Client: A phenylalanine flanked by charged residues marks this helical site on YycF, a transcriptional regulatory protein from Paracoccus. What suits a nanobody against it?

The target sequence: MLDILMIEDEPNIAEAVRFILSREGWQVALHGDGLGGIEAIRGAKPRLVILDVMLPHRSGTEILAELRGDHDPSLAATPVLMLTARGQAGLEMPQADAVLAKPFANNDLRAMVRRMLV

The starting nanobody: QVQLQESGGGLVQPGGSLRLSCAASGRTSSSYIMGWFRQAPGKGREFVASILWSLGVADYTDSVKGRFTISRDNAKNTMYLQMNNLKPEDTATYYCAREDFRNRGYLNENAPHWGQGTQVTVSS

A model of the two together, with the target as the first chain:
């Protein structure tokens, strides 16, 4: 079972997150586009989704809403960490399990993911 | 084949500074992680710091945060470890290591490429 699926269109952010989280021994897979995001989640069935708000074609909030409405209740309940841009701190995301603003410290990301992987 | 050569070790007093270098040679076409481990007598190798080469993103073990800085110079294919505010507990042989980021997203004691080590001694 995959530990983490990250949906992030900026390859530098995706590489950095994989580097930070893989040191903990977690398997991290990447999906680089808002398009196909929900299909990637359905196919991988990860323990956790890390989801950037700002994605081309389909926003992270749209993908999250679609996930929460999924017919499979275990999939619909998948823990989601939203990544937000600077200046979007405090933006309400009631369907997300947690929110982390970019830029973030390595240990803050690891601690949040560890708490969410129960 | 990748070859790694450390330099810059030595004897310093507590509170002193050293800068270690690790020059890499040999052909590579992949993204990689480089980093530093250390080994005190009678102990296993301990992770110190690593850097994702493509981006320069760094990571550190907790005991060296704020004191050590890992960096790289792409043109010289060389990694550095700036060690400030050195303590007797930092005394060890320091090794550089390298892993292919596509094969493994992290660097640990099972990395395929290692240098020969350089001695750092912090004497009170």
């Amino acid at each position: 079972m995959l530990d983490i699926l990250m949906i992030e269109d900026e390859p530098n952010i995706a590489e950095a997150v994989r580097f930070i989280l893989s040191r903990e021994g977690w398997q991290v897979a990447l999906h680089g586009d808002g398009l196909g995001g929900i299909e990637a989640i359905r196919g991988a069935k990860p323990r956790l989704v890390i989801l950037d708000v700002m994605l081309p074609h389909r926003s992270g909030t749209e993908i999250l809403a679609e996930l929460r409405g999924d017919h499979d209740p275990s999939l619909a309940a998948t823990p989601v960490l939203m990544l937000t841009a600077r200046g979007q701190a405090g933006l309400e995301m009631p369907q997300a399990d947690a929110v982390l603003a970019k830029p973030f410290a390595n240990n803050d990301l690891r601690a949040m993911v560890r708490r969410m992987l129960v | 084949q990748v070859q790694l050569q450390e330099s810059g070790g030595g004897l310093v007093q507590p509170g002193g500074s050293l800068r270690l270098s690790c020059a890499a040679s040999g052909r590579t076409s992949s993204s990689y992680i480089m980093g530093w481990f250390r080994q005190a007598p009678g102990k296993g190798r301990e992770f110190v710091a690593s850097i994702l080469w493509s981006l320069g993103v760094a990571d550190y073990t907790d005991s060296v945060k704020g004191r050590f800085t890992i960096s790289r110079d792409n043109a010289k294919n060389t990694m550095y470890l700036q060690m400030n505010n050195l303590k007797p507990e930092d005394t060890a042989t320091y090794y550089c290591a390298r892993e292919d980021f596509r094969n493994r997203g992290y660097l640990n004691e099972n990395a395929p490429h290692w240098g020969q080590g350089t001695q750092v001694t912090v004497s009170s």

Consultant: The structures and outcomes here are a model's predictions, plausible but unconfirmed by measurement. Numbering runs sequentially along each chain, not by an antibody scheme.

That phenylalanine is the target's Phe19. Around it sit the binder's Ile33 in CDR1, Ser50, Leu52, Val57 and Asp59 in CDR2, and Phe101 in CDR3. The target also presents Asn12, Glu15, Ala16, Arg18, Ser22, Arg23 and Gln27, with Asn106, Asn107 and Arg110 on another helix.

Client: What does editing the binder's tyrosine 106 to phenylalanine do?

Consultant: The design comes out about level, so the start remains the current lead. This CDR3 tyrosine rests against the target's Ser22 and Arg23, while phenylalanine keeps only Ser22. The hydroxyl seems to contribute little.

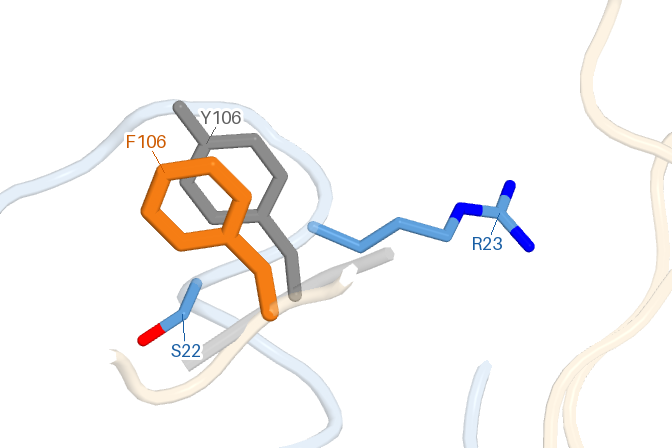
Tyrosine 106 (gray) to phenylalanine (orange), with the target's Ser22 and Arg23 (blue). These views use one predicted model apiece and draw its polar contacts as dashes; the discussion ignores those that don't recur across predictions.

Client: And glycine 105 to serine, next door?

Consultant: It outperforms the start in silico and becomes the current lead. Glycine grazes the target's Arg18, Phe19 and Ser22, and serine only Ser22, so the benefit may be indirect. The binder's Arg102 gains a salt bridge to Glu15 and a backbone hydrogen bond to Arg18, and its Asp62 bonds to Asn107. Meanwhile, its Ser54 and Phe101 release Glu15, and its Leu55 leaves Ala16.

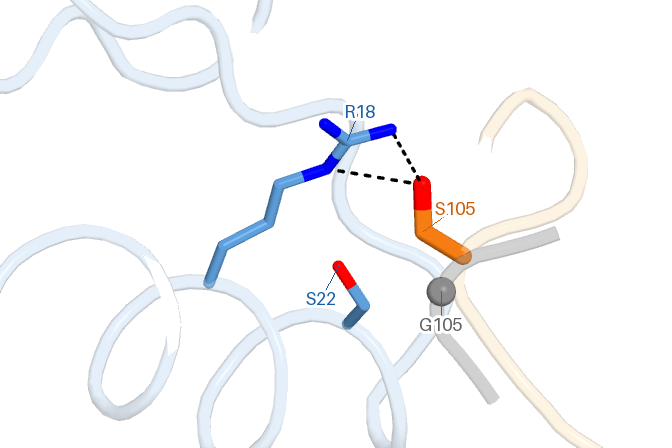
Glycine 105 to serine, with the target's Arg18 and Ser22.

Client: What about arginine 102 to glutamate together with tyrosine 106 to glycine?

Consultant: The calculation favors the pair, and both edits carry forward. Position 102 gives up its bonds to the target's Glu15 and Arg18, and glycine merely brushes Ser22. In exchange, the binder's Ser54 and Leu55 engage Glu15, and Phe101 makes a backbone hydrogen bond to Arg18. This design alone cannot apportion the credit.

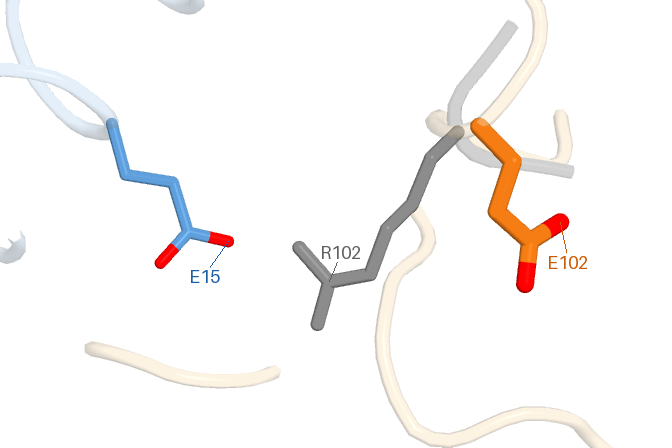
Arginine 102 to glutamate, with the target's Glu15.

Client: How does aspartate 59 to asparagine fare, in CDR2?

Consultant: It underperforms the current lead badly in silico. Aspartate forms salt bridges with the target's Arg23 and Arg110, hydrogen-bonds to its Asn106 and lies against Phe19. With asparagine, similar in size but neutral, no reliable pose emerges, suggesting that the charge anchors the binder.

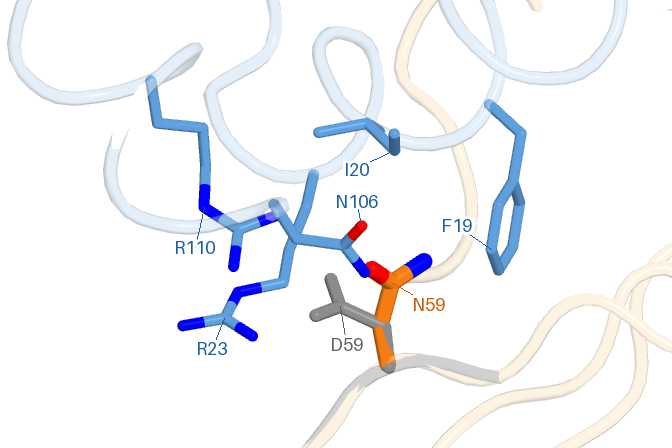
Aspartate 59 to asparagine, laid onto the earlier pose, with the target's Phe19, Arg23, Asn106 and Arg110.

Client: And serine 50 to lysine?

Consultant: The calculation strongly disfavors it. The small serine fits against the target's Phe19, whereas the lysine design cannot be placed with confidence. A long, positive side chain probably suits this spot near the target's Arg23 poorly.

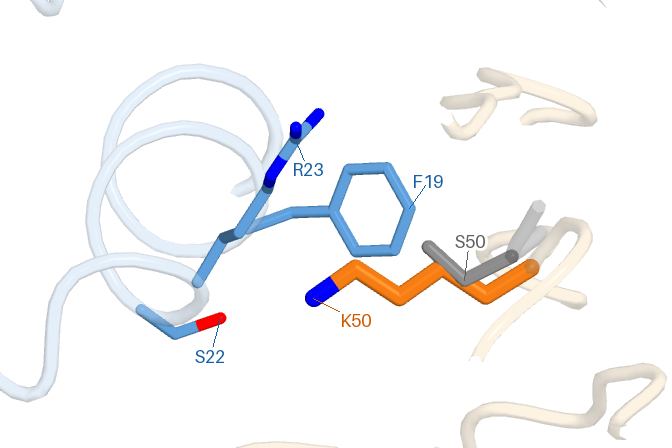
Serine 50 to lysine, with the target's Phe19, Ser22 and Arg23.

Client: Suppose we take serine 50 to alanine and leucine 52 to isoleucine?

Consultant: That design underperforms by a wide margin in silico. Both residues still meet the target's Phe19, but binder positions 52, 54 and 55 all lose Glu15, and Asp59 stops packing against Arg23. Either the missing hydroxyl or the altered branching could be unsettling CDR2.

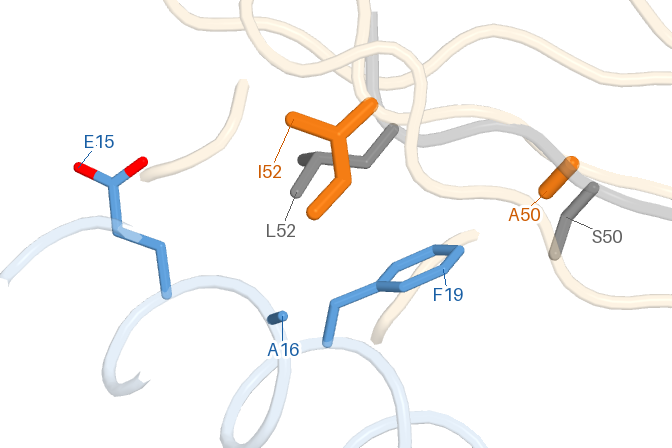
Serine 50 to alanine and leucine 52 to isoleucine, with the target's Glu15, Ala16 and Phe19.

Client: What about serine 50 to lysine with phenylalanine 101 to valine?

Consultant: This pair is heavily disfavored by the calculation. Lysine keeps contact with the target's Phe19 and adds hydrogen bonds to that residue's backbone and to Ser22. But valine only skims Glu15, abandoning phenylalanine's hold on Arg18, Phe19 and Ser22. The binder's Leu55 and Asp62 lose contacts too, and its Lys65 approaches the like-charged Arg110. The new bonds apparently cannot compensate.

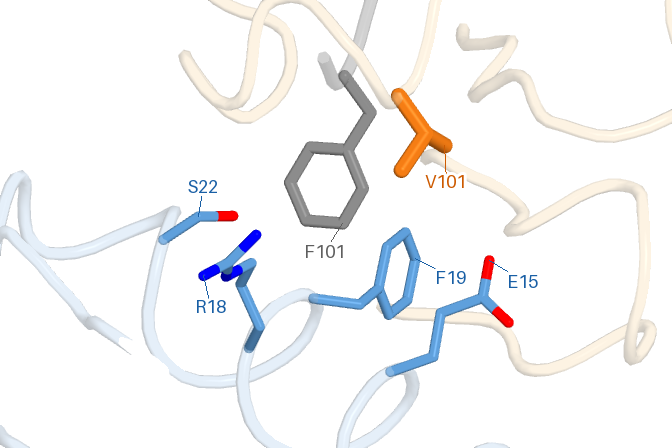
Phenylalanine 101 to valine, with the target's Glu15, Arg18, Phe19 and Ser22.

Client: And leucine 55 to methionine with aspartate 59 to serine?

Consultant: In silico it underperforms severely. Leucine lies against the target's Asn12 and Glu15, and aspartate bridges Arg23 and Arg110, but the edited design has no dependable pose. Losing the charge fits the asparagine result, though methionine may share the blame.

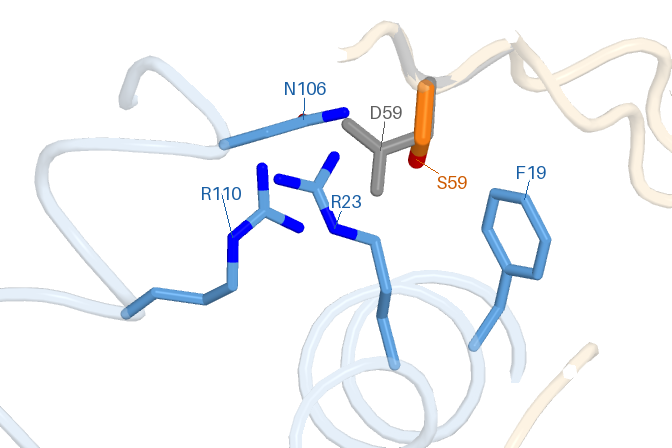
Aspartate 59 to serine, laid onto the earlier pose, with the target's Phe19, Arg23, Asn106 and Arg110.

Client: What happens on returning glycine 106 to tyrosine?

Consultant: The calculation disfavors it, so glycine stays. The ring regains the target's Ser22 and Arg23, and the binder's Phe101 and Ser105 add packing on Glu15 and Arg18, respectively. However, its Ser50 leaves Phe19, and Phe101 loses the backbone bond to Arg18. This isolates glycine as helpful, at least alongside Glu102.

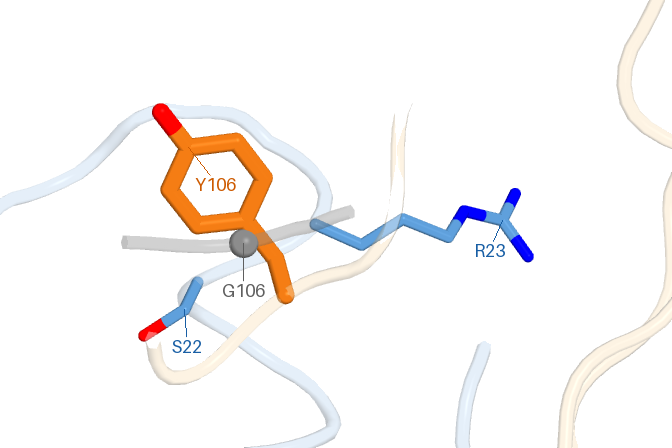
Glycine 106 to tyrosine, with the target's Ser22 and Arg23.

Client: How about isoleucine 51 to tyrosine, in CDR2?

Consultant: It greatly underperforms the current lead in silico. Either residue hardly reaches the target's Phe19, and the binder's Leu55 and Phe101 even gain packing on Ala16 and Glu15. The contacts don't explain this result.

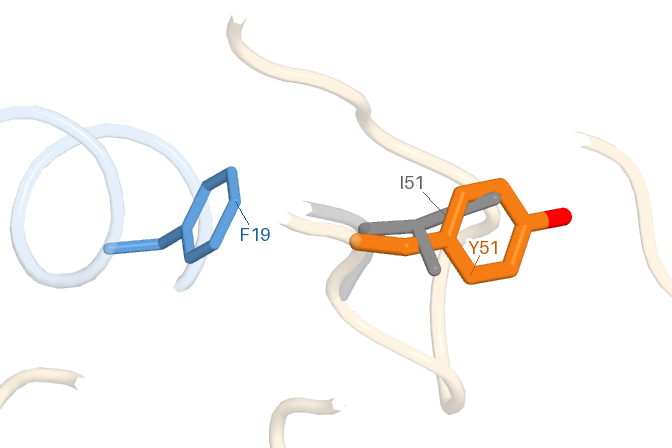
Isoleucine 51 to tyrosine, with the target's Phe19.

Client: And arginine 104 to glycine, in CDR3?

Consultant: The calculation favors this design, making it the current lead. Arginine lightly touches the target's Arg18 and Gln27; glycine does likewise and also brushes Ser22. The binder's Phe101 gains packing on Glu15, while Ser54 loses its hydrogen bond there. Removing bulk and positive charge near Arg18 may help the loop settle.

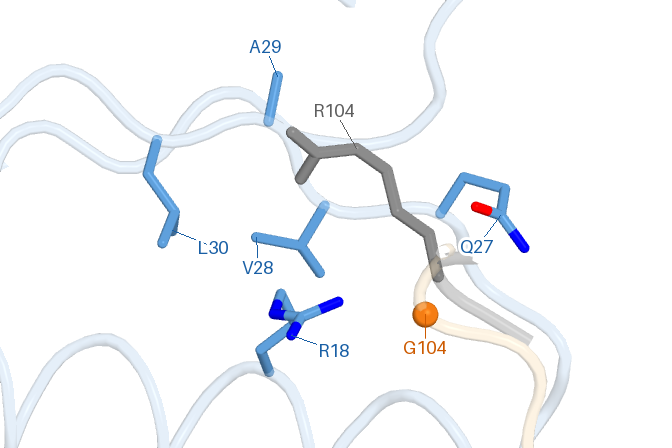
Arginine 104 to glycine, with the target's Arg18 and Gln27 through Leu30.

Client: What does phenylalanine 101 to isoleucine do?

Consultant: It underperforms in silico. Phenylalanine spans the target's Glu15, Arg18, Phe19 and Ser22, with a backbone bond to Arg18, which isoleucine barely reaches. The binder's Ser54 regains Glu15 as Leu55 loses it. As with valine, a branched hydrophobic side chain seems a poor substitute for a broad ring.

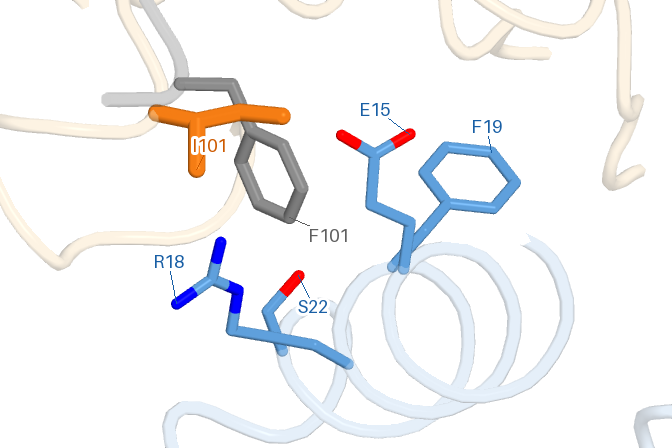
Phenylalanine 101 to isoleucine, with the target's Glu15, Arg18, Phe19 and Ser22.

Client: And asparagine 108 to threonine?

Consultant: The calculation is essentially indifferent, and the current lead stands. Neither side chain at this CDR3 position keeps a lasting contact with the target, which probably explains the tie.

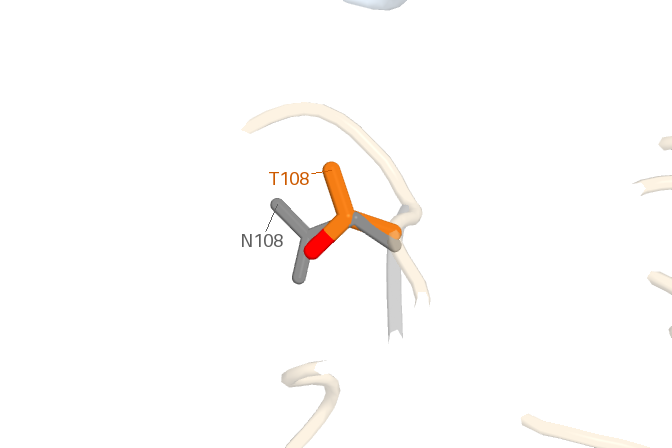
Asparagine 108 to threonine, with no target residue near enough to draw.

Client: How does asparagine 103 to phenylalanine fare?

Consultant: It is disfavored by the calculation. This CDR3 asparagine grazes the target's Arg18 and Gln27, and phenylalanine only Arg18. So faint a difference offers no clear explanation.

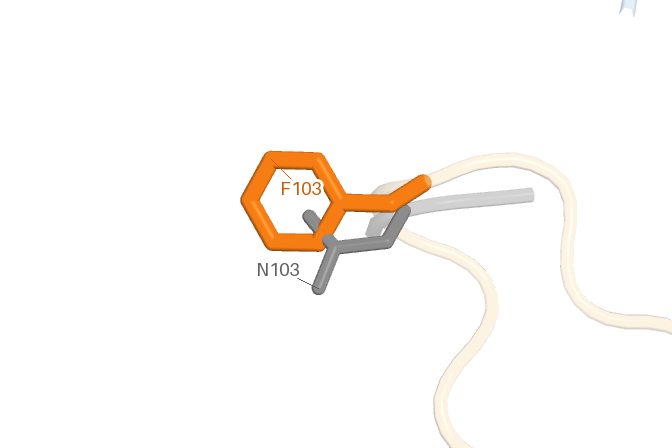
Asparagine 103 to phenylalanine, with no target residue near enough to draw.

Client: And glycine 106 to histidine?

Consultant: It underperforms the current lead in silico. Where glycine just brushes the target's Ser22, histidine bonds to that residue's backbone and presses against Ser22 and Arg23, but the binder's Phe101 loses Ser22. As with tyrosine, a ring here seems to win contacts at the expense of more useful ones.

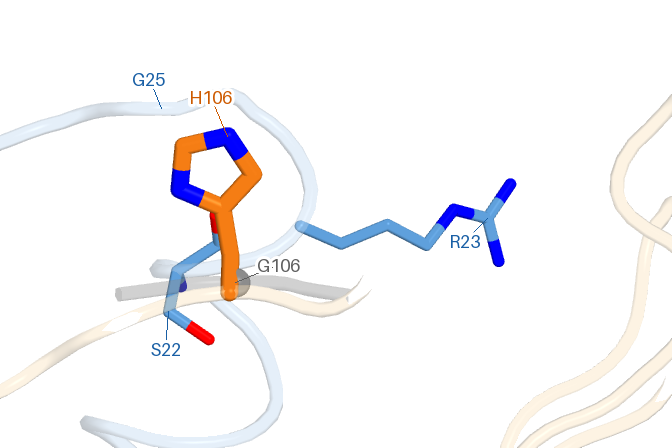
Glycine 106 to histidine, with the target's Ser22, Arg23 and Gly25.

Client: Which design is best overall?

Consultant: The one combining arginine 102 to glutamate, arginine 104 to glycine, glycine 105 to serine and tyrosine 106 to glycine. It far outperforms the start in silico, with a confidently predicted interface.

Its sequence: QVQLQESGGGLVQPGGSLRLSCAASGRTSSSYIMGWFRQAPGKGREFVASILWSLGVADYTDSVKGRFTISRDNAKNTMYLQMNNLKPEDTATYYCAREDFENGSGLNENAPHWGQGTQVTVSS

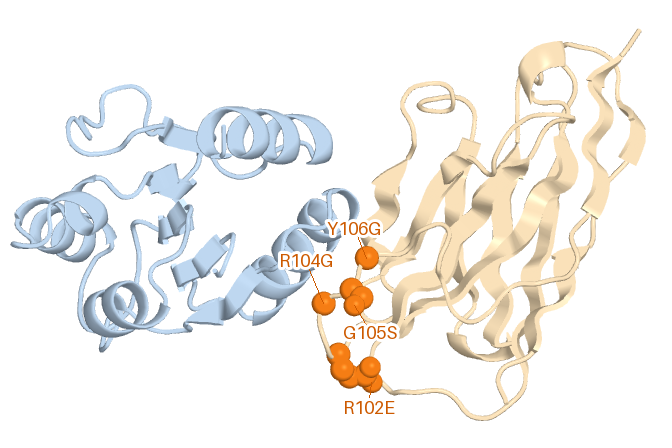
The final complex, with the target pale blue, the binder pale orange and side chains that differ from the start as orange spheres.

Client: So what does this target want from a binder?

Consultant: The predictions favor surrounding the target's Phe19 with the binder's hydrophobic Ile33, Leu52 and Val57, a small serine at 50 and an aromatic ring at 101. They also favor a negative charge at binder position 59, between the target's Arg23 and Arg110. Around these, the binder's Leu55 covers Asn12 and Glu15, its Phe47 and Tyr60 meet Arg23, and its Ala58 and Asp62 bond to the target's Asn106 and Asn107.

In CDR3, the calculation prefers small residues at 104 through 106, although they scarcely touch the target. It argues against neutralizing Asp59, shrinking Phe101, combining alanine at 50 with isoleucine at 52, or placing lysine at 50, tyrosine at 51, phenylalanine at 103 or a ring at 106.